An arginine in a loop of the bacterial translational regulator CsrA gave this binding site its character. It offered a positive charge just beyond a short glutamine, alanine and proline stretch against which side chains could pack. The binder was an antibody Fv.

Target sequence: MLVLSRKKNESIVINENIVITVVEVRGDKVRLGIQAPRDVSIHRNEVYEAMKHEPSTAPPPDNVPAQ

Starting design: VH: QVQLVQSGAEVKKPGSSVKVSCKASGGTLRKLVVGWVRQAPGQGLEWVGSVIPLYDLANYARKFQGRVTITADKSSNIAYMELTSLRFEDTAVYYCARIRNDINEEVGRLNLSDLDVWGQGTTVTVSS VL: QSALTQPPSASGSPGQSVTISCTGTYNRVGRLYDVSWYQQHAGKVPKLMIFEDSKRPSGVPDRFSGSKSGNTASLTVSGLQAEDEADYYCSSYIIALQVLVFGGGTKLTVL

The predicted pose of the binder on its target:
Amino acid sequence: MLVLSRKKNESIVINENIVITVVEVRGDKVRLGIQAPRDVSIHRNEVYEAMKHEPSTAPPPDNVPAQ
Amino acid sequence: QVQLVQSGAEVKKPGSSVKVSCKASGGTLRKLVVGWVRQAPGQGLEWVGSVIPLYDLANYARKFQGRVTITADKSSNIAYMELTSLRFEDTAVYYCARIRNDINEEVGRLNLSDLDVWGQGTTVTVSS
Amino acid sequence: QSALTQPPSASGSPGQSVTISCTGTYNRVGRLYDVSWYQQHAGKVPKLMIFEDSKRPSGVPDRFSGSKSGNTASLTVSGLQAEDEADYYCSSYIIALQVLVFGGGTKLTVL
């Protein structure tokens, strides 16, 4: 595990195509900006865990929207 | 429907500074991301930099690093671009533009190349 | 240095199709991301025609289409009309450098 220290407005670069920036630092939370290609999946951990418990139905290509 | 209205044309001497304003209407600057693009006479579009007012976060193209400051005054709904140590080659039309986004206080997404609303442009002439 | 290369000019006759290319020249950034295309008539402000590689804003005719494959993006104008005569710029975001870049522009002439 790599651990880095960053101040507000400082960034880390991952694999030349993902950038994480510390946008805001508050006493009890940090706001992060993440820039990545659209095919990179990005979720908060609790959202990712919730997605595992719900069935996923992929829509057919060029079809009527699911909702 | 957001509109961007820029300050008037300026004539400056080499070595001086210019500050161009960009006032947003039909929307709050707090929810906008503002980019700045310039175009020298007869030439193409050139990126200067941007500001995300909600986060007070600015980024600058390397060419302008150290000479440009891009800011936003959320209370007056005006963004600014200041360019210092002006040279003859800084003569250009300077545009502000909205970068398409859905930023809010919790989650937001930017399409950083989507300049979907443009100001009318501000002509800056550097002449002795 | 522009990281995006466009042909300086392109032309076509009314009713034909013209394709304008936009190629990344900086190998370290890899693929193009979030390619957009802008139309600029002489003396006018630029107008967004394509965003997110291939999407059209509301009010842009479907005869304007965008595509991207790897390090090259394309704007295709089908059913060419006289009013399509303008300068066209591609743009892309270089994620690692946190910078937007524009191509040098292509002057489209309708013959």

All structures and binding outcomes here were computed, and none was measured. Binder residues carry H: or L: for the heavy or light chain, target residues have no prefix, and numbering is sequential along each chain.

At the start, L:Asp34 and L:Glu52 paired with the loop arginine, Arg38. L:Tyr93 hydrogen-bonded to Gln35, L:Ile95 lay across Asn17 to Val19 and Gln35 to Pro37, and the heavy chain reached Asn9, Val23 and Arg31. Each variant was made from the best design so far, the incumbent, and compared with it.

## Variant 1: H:104 and H:106

Following H:Asn104Gly/H:Glu106Asp, the complex was predicted to be about equally stable, and the starting design stayed. Both CDR-H3 residues had only grazed Arg31. The aspartate formed a salt bridge with Lys29 and H:Arg109 gained hydrogen bonds, but H:Leu57 left Asn9, perhaps offsetting these gains.

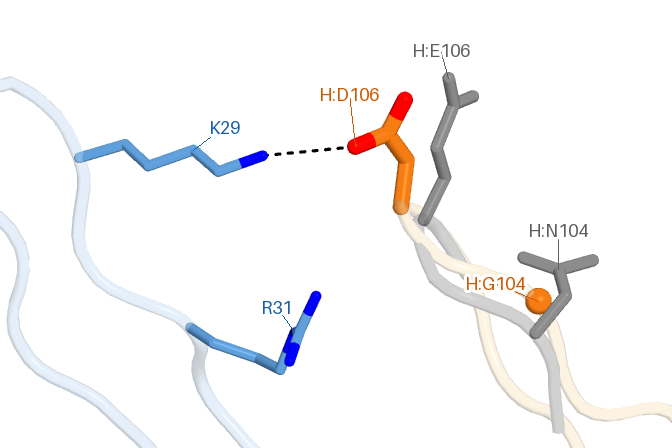
H:Asn104Gly/H:Glu106Asp near Lys29 and Arg31, with old side chains gray, new ones orange and target residues blue. The close-ups each come from a single predicted structure, whose polar contacts are dashed; the text counts only contacts that most of the models share.

## Variant 2: L:34 and L:93

With L:Asp34Tyr/L:Tyr93Asp, the binder ranked below the incumbent in predicted binding. No reliable pose emerged, but removing a charge partner of Arg38 and the ring bonded to Gln35 could each have been costly.

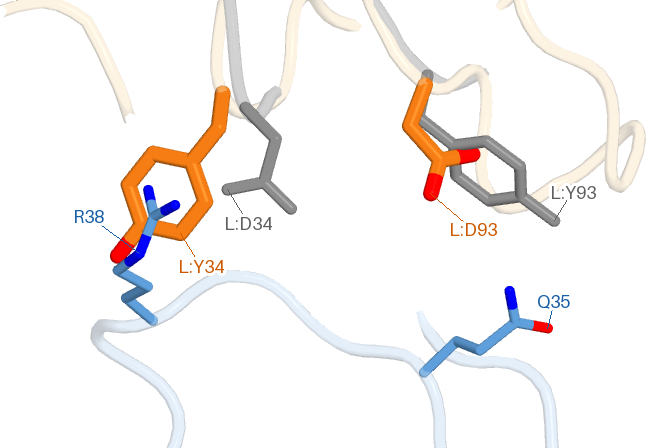
L:Asp34Tyr/L:Tyr93Asp laid onto the incumbent's pose, beside Gln35 and Arg38.

## Variant 3: H:110 and H:112

H:Leu110His/H:Leu112Tyr increased predicted affinity, and both changes were carried forward. The CDR-H3 leucines had made little or no contact. In a shifted pose, the histidine rested against Arg38 and the tyrosine against Gln35, which also gained a hydrogen bond from L:Gln98. These contacts apparently outweighed a lost hydrogen bond between the H:Glu105 backbone and Arg31.

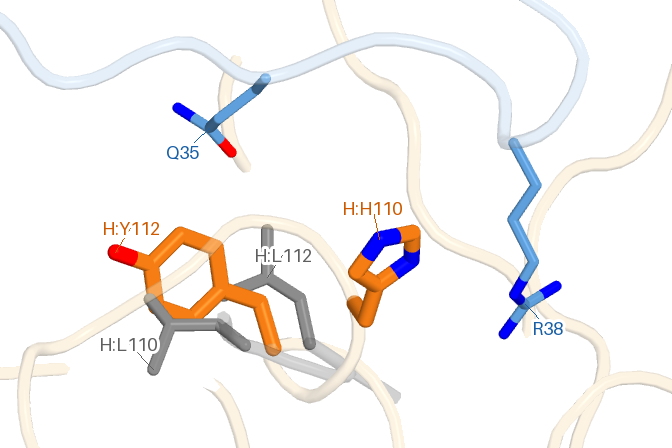
H:Leu110His/H:Leu112Tyr beside Gln35 and Arg38, with the old binder laid onto the new pose.

## Variant 4: H:57 and L:96

With H:Leu57Pro/L:Ala96Arg, predicted binding weakened. The leucine had touched Asn9 and the alanine Glu16, but their replacements could not be placed reliably. Proline may have distorted CDR-H2, or arginine may have been too bulky despite the nearby negative charge.

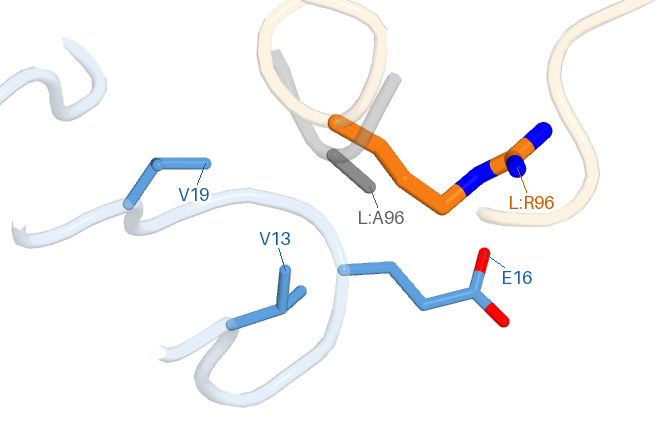
L:Ala96Arg with Val13, Glu16 and Val19.

## Variant 5: H:106 and L:95

The H:Glu106Asp/L:Ile95Phe variant was expected to bind about as tightly as the incumbent and was set aside. The aspartate paired with Arg44. Phenylalanine kept Asn17 and Gln35 to Pro37 but gave up Ile18 and Val19. Gains elsewhere, including a backbone hydrogen bond between L:Ala96 and Glu16, may have been balanced by H:Tyr112 leaving Gln35.

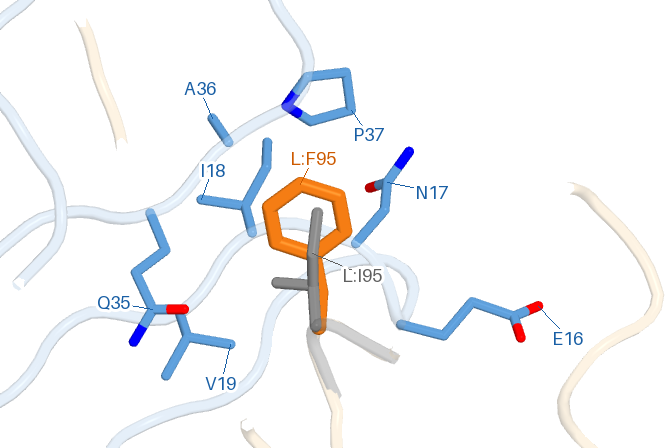
L:Ile95Phe among Glu16 to Val19 and Gln35 to Pro37.

## Variant 6: H:106, L:29 and L:96

Modelling H:Glu106Gly/L:Val29Asn/L:Ala96Ser suggested essentially unchanged binding, so the incumbent stayed. The first two positions remained marginal to the interface, and serine, nearly as small as alanine, still lay against Glu16. New hydrogen bonds from H:Arg109 to the target backbone brought no evident benefit.

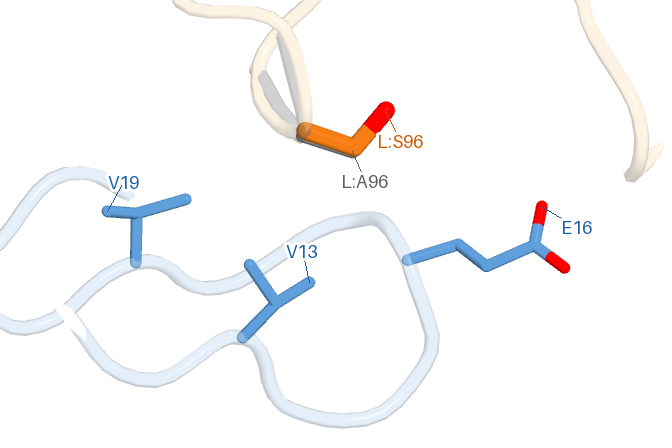
L:Ala96Ser with Val13, Glu16 and Val19.

## Variant 7: H:104, H:106 and L:95

Following H:Asn104Gly/H:Glu106Asp/L:Ile95Phe, the modelled complex was more stable, and all three changes were kept. The Arg44 salt bridge, phenylalanine packing and Glu16 backbone bond of variant 5 returned, this time with H:Tyr112 still on Gln35. Only the glycine distinguished the two variants. It made no lasting contact, so its flexibility may have helped CDR-H3 settle in this setting, although variant 1 had shown no such benefit.

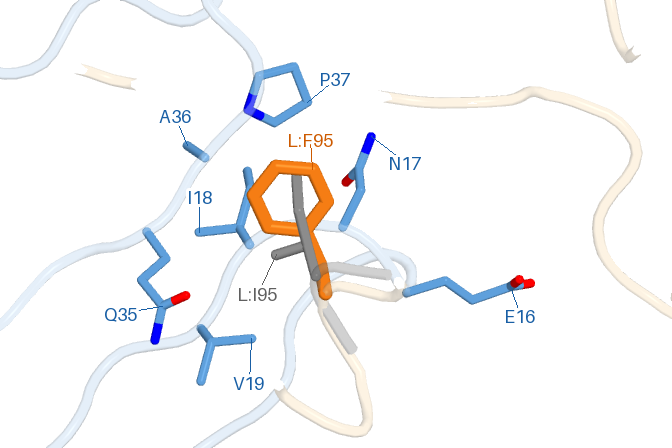
L:Ile95Phe with Glu16 to Val19 and Gln35 to Pro37.

## Variant 8: L:31 and L:96

With L:Arg31Thr/L:Ala96Pro, the design was predicted to rank below the new incumbent. Threonine lost the salt bridge to Asp39. Proline, which has no backbone NH, touched Val13 and Glu16 but lost the backbone bond to the latter. The pose also shifted, breaking heavy-chain salt bridges to Arg31 and Arg44.

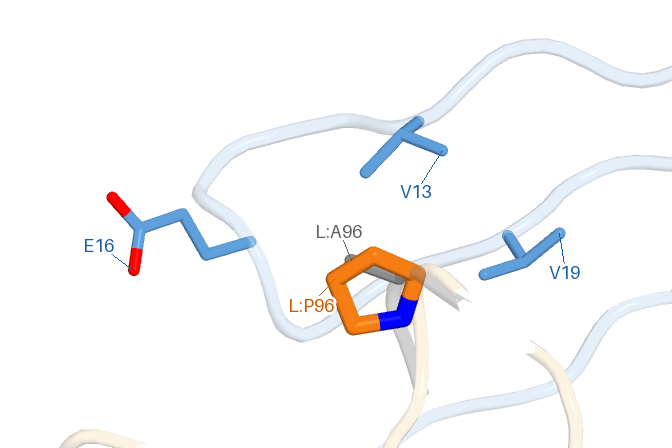
L:Ala96Pro with Val13, Glu16 and Val19.

## Variant 9: L:52 and L:95

L:Glu52Asp/L:Phe95Tyr roughly matched the incumbent's computed affinity and was not adopted. The shorter acid still paired with Arg38, and tyrosine preserved the ring's packing while adding a hydrogen bond to the Ala36 backbone. That bond may only have repaid the cost of taking the hydroxyl out of water.

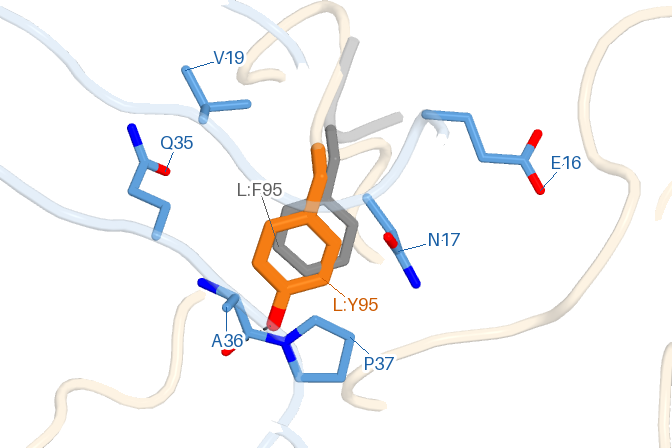
L:Phe95Tyr beside Asn17 and Gln35 to Pro37.

## Variant 10: L:28 and L:33

With L:Arg28Lys/L:Tyr33Phe, modelled binding weakened. Neither residue at L:28 engaged the target, making the missing hydroxyl the likelier cause. Phenylalanine still touched Asn17 but lost the hydrogen bond to it and the contact with Pro37. Nearby in CDR-L1, L:Arg31 parted from Asp39.

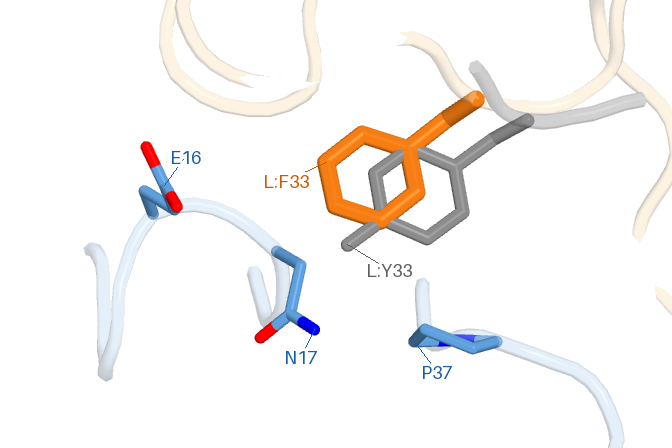
L:Tyr33Phe with Glu16, Asn17 and Pro37.

## Variant 11: L:93 and L:95

The L:Tyr93Gly/L:Phe95His variant was predicted to bind far less tightly, and its pose was uncertain. Both original CDR-L3 rings had pressed on Gln35. Deleting one and making the other smaller and more polar probably undermined that packing.

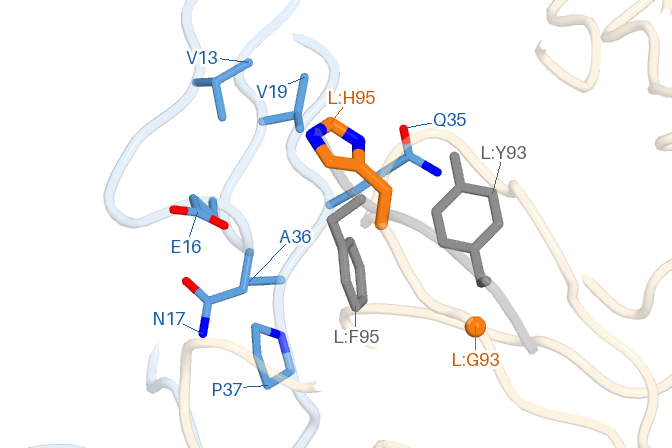
L:Tyr93Gly/L:Phe95His near Asn17, Val19 and Gln35 to Pro37.

## Variant 12: H:56 and H:110

Calculations on H:Asp56Tyr/H:His110Gln suggested little difference in binding, and neither change was kept. Both residues at H:56 merely brushed Asn9. H:His110 had no persistent contact in this incumbent, and glutamine made none either.

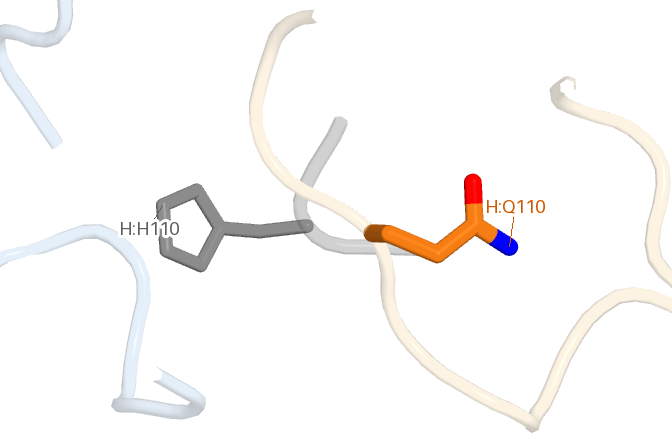
H:His110Gln, with the old binder laid onto the new pose and no target residue close enough to draw.

## Variant 13: L:29 and L:52

Following L:Val29Arg/L:Glu52Asp, the complex's predicted stability was about the same, and the incumbent remained. L:29 stayed out of contact, while aspartate again held Arg38. As in variant 9, side-chain length at L:52 seemed to matter little while the charge was retained.

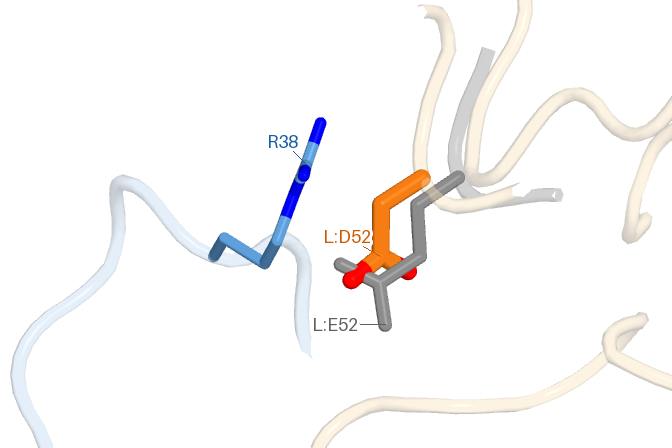
L:Glu52Asp beside Arg38.

## Variant 14: L:33 and L:95

With L:Tyr33Arg/L:Phe95Ile, the binder fell below the incumbent in predicted binding. Arginine kept Pro37 but lost Asn17, and isoleucine regained Ile18 and Val19 but lost Pro37. The Asp39 salt bridge and Glu16 backbone bond also disappeared. Either change could have been responsible.

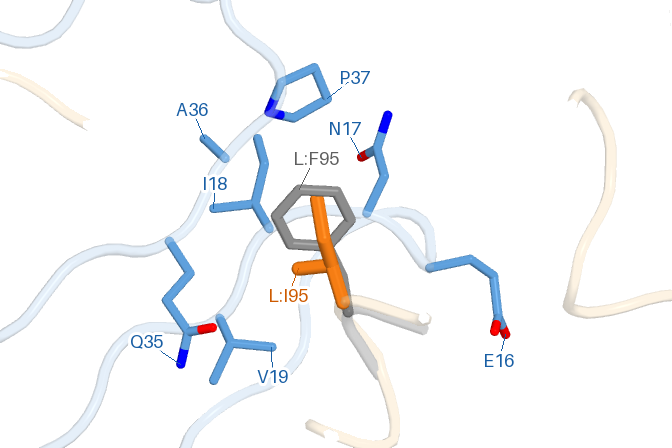
L:Phe95Ile among Glu16 to Val19 and Gln35 to Pro37.

## Variant 15: H:32 and H:52

H:Leu32Tyr/H:Ile52Leu raised computed affinity, and this variant became the incumbent. Neither position held the target before or after, so direct contacts did not explain the gain. H:Tyr55 newly leaned on Glu24, which hinted at an indirect adjustment of CDR-H2.

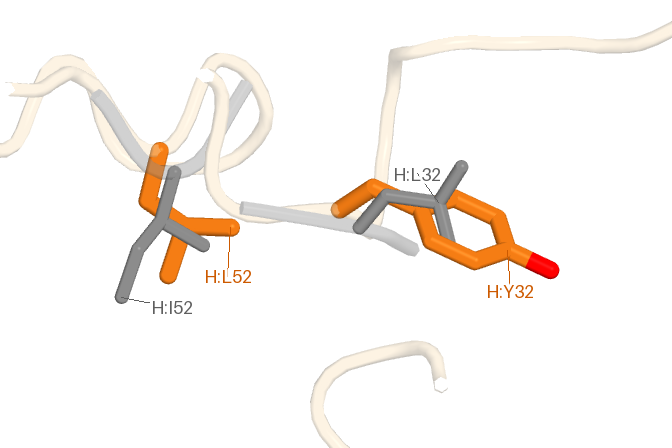
H:Leu32Tyr/H:Ile52Leu, with no target residue close enough to draw.

## Variant 16: H:112, L:52 and L:95

With H:Tyr112Asp/L:Glu52Leu/L:Phe95Arg, predicted binding weakened sharply. Leucine gave up a salt bridge to Arg38. Aspartate supplied another, but without the tyrosine's hold on Gln35 and the Ala36 backbone. Arginine touched the same residues as phenylalanine, possibly burying an unpaired charge, and the Glu16 backbone bond was lost. New contacts from H:His110 did not compensate.

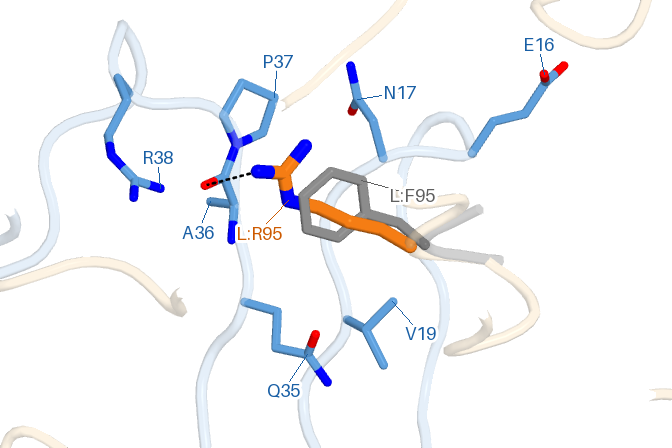
L:Phe95Arg near Asn17 and Gln35 to Arg38.

## Variant 17: H:107, H:112 and L:95

The H:Val107Thr/H:Tyr112Leu/L:Phe95Ile variant was expected to bind less tightly. Threonine lost only a glancing contact with Pro65. Leucine still met Gln35 but could not replace the hydrogen bond to Ala36. Isoleucine regained Ile18 and Val19, yet L:Tyr33 left Asn17 and H:Leu57 left Thr21. The losses apparently outweighed a restored salt bridge between L:Asp34 and Arg38.

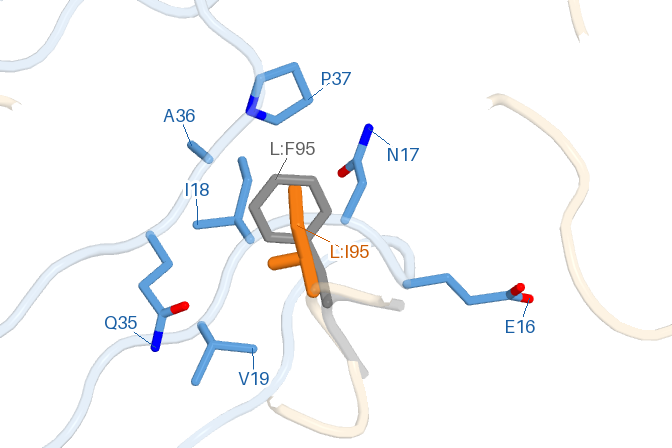
L:Phe95Ile with Glu16 to Val19 and Gln35 to Pro37.

## Variant 18: H:105, H:112 and L:95

Modelling H:Glu105Trp/H:Tyr112Glu/L:Phe95Asn suggested much poorer binding. The changes removed the acid paired with Arg31 and both of the rings that H:112 and L:95 had laid against Gln35. Any of these losses could have contributed, and there was no dependable pose to examine.

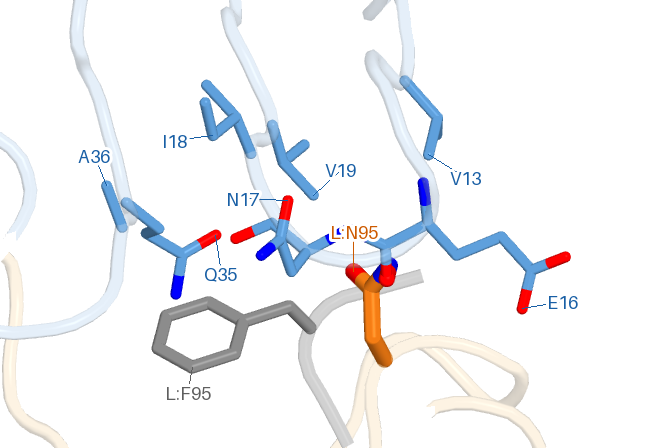
L:Phe95Asn near Glu16 to Val19, Gln35 and Ala36.

## The resulting design

Variant 15 was the best overall, combining H:Leu32Tyr/H:Ile52Leu/H:Asn104Gly/H:Glu106Asp/H:Leu110His/H:Leu112Tyr/L:Ile95Phe. Its predicted binding was far better than the starting design's, although its interface was modelled with only moderate confidence.

Final design: VH: QVQLVQSGAEVKKPGSSVKVSCKASGGTLRKYVVGWVRQAPGQGLEWVGSVLPLYDLANYARKFQGRVTITADKSSNIAYMELTSLRFEDTAVYYCARIRNDIGEDVGRHNYSDLDVWGQGTTVTVSS VL: QSALTQPPSASGSPGQSVTISCTGTYNRVGRLYDVSWYQQHAGKVPKLMIFEDSKRPSGVPDRFSGSKSGNTASLTVSGLQAEDEADYYCSSYIFALQVLVFGGGTKLTVL

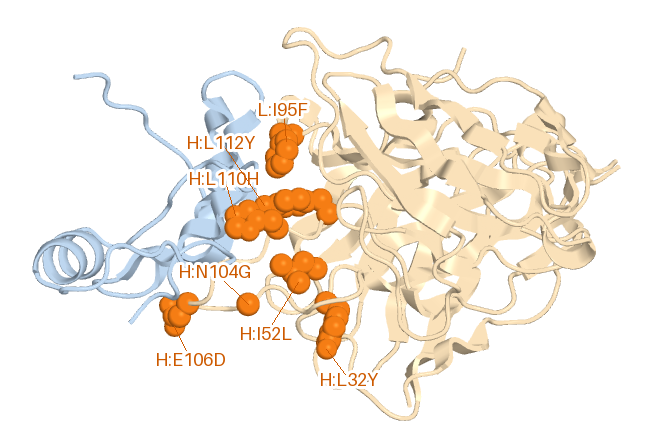
The final complex, with the target pale blue, the binder pale orange and side chains that differ from the start as orange spheres.

The predictions favored aromatic side chains around Gln35 to Pro37: tyrosine at H:112 and L:93, phenylalanine or tyrosine at L:95, and tyrosine at L:33, where it could hydrogen-bond to Asn17. Around this patch they favored acids facing the target's arginines, with glutamate or aspartate at L:52 for Arg38, H:Glu105 for Arg31 and H:Asp106 for Arg44. A small residue suited L:96 beside Glu16, while H:Tyr55 and H:Leu57 extended the packing to Val23 and Thr21.

They disfavored variants that replaced the central rings with glycine or with charged or smaller polar residues, removed the L:33 hydroxyl, or put proline or arginine at L:96. Because those changes came in groups, the evidence for preserving the aromatic cluster as a whole was stronger than for any single member.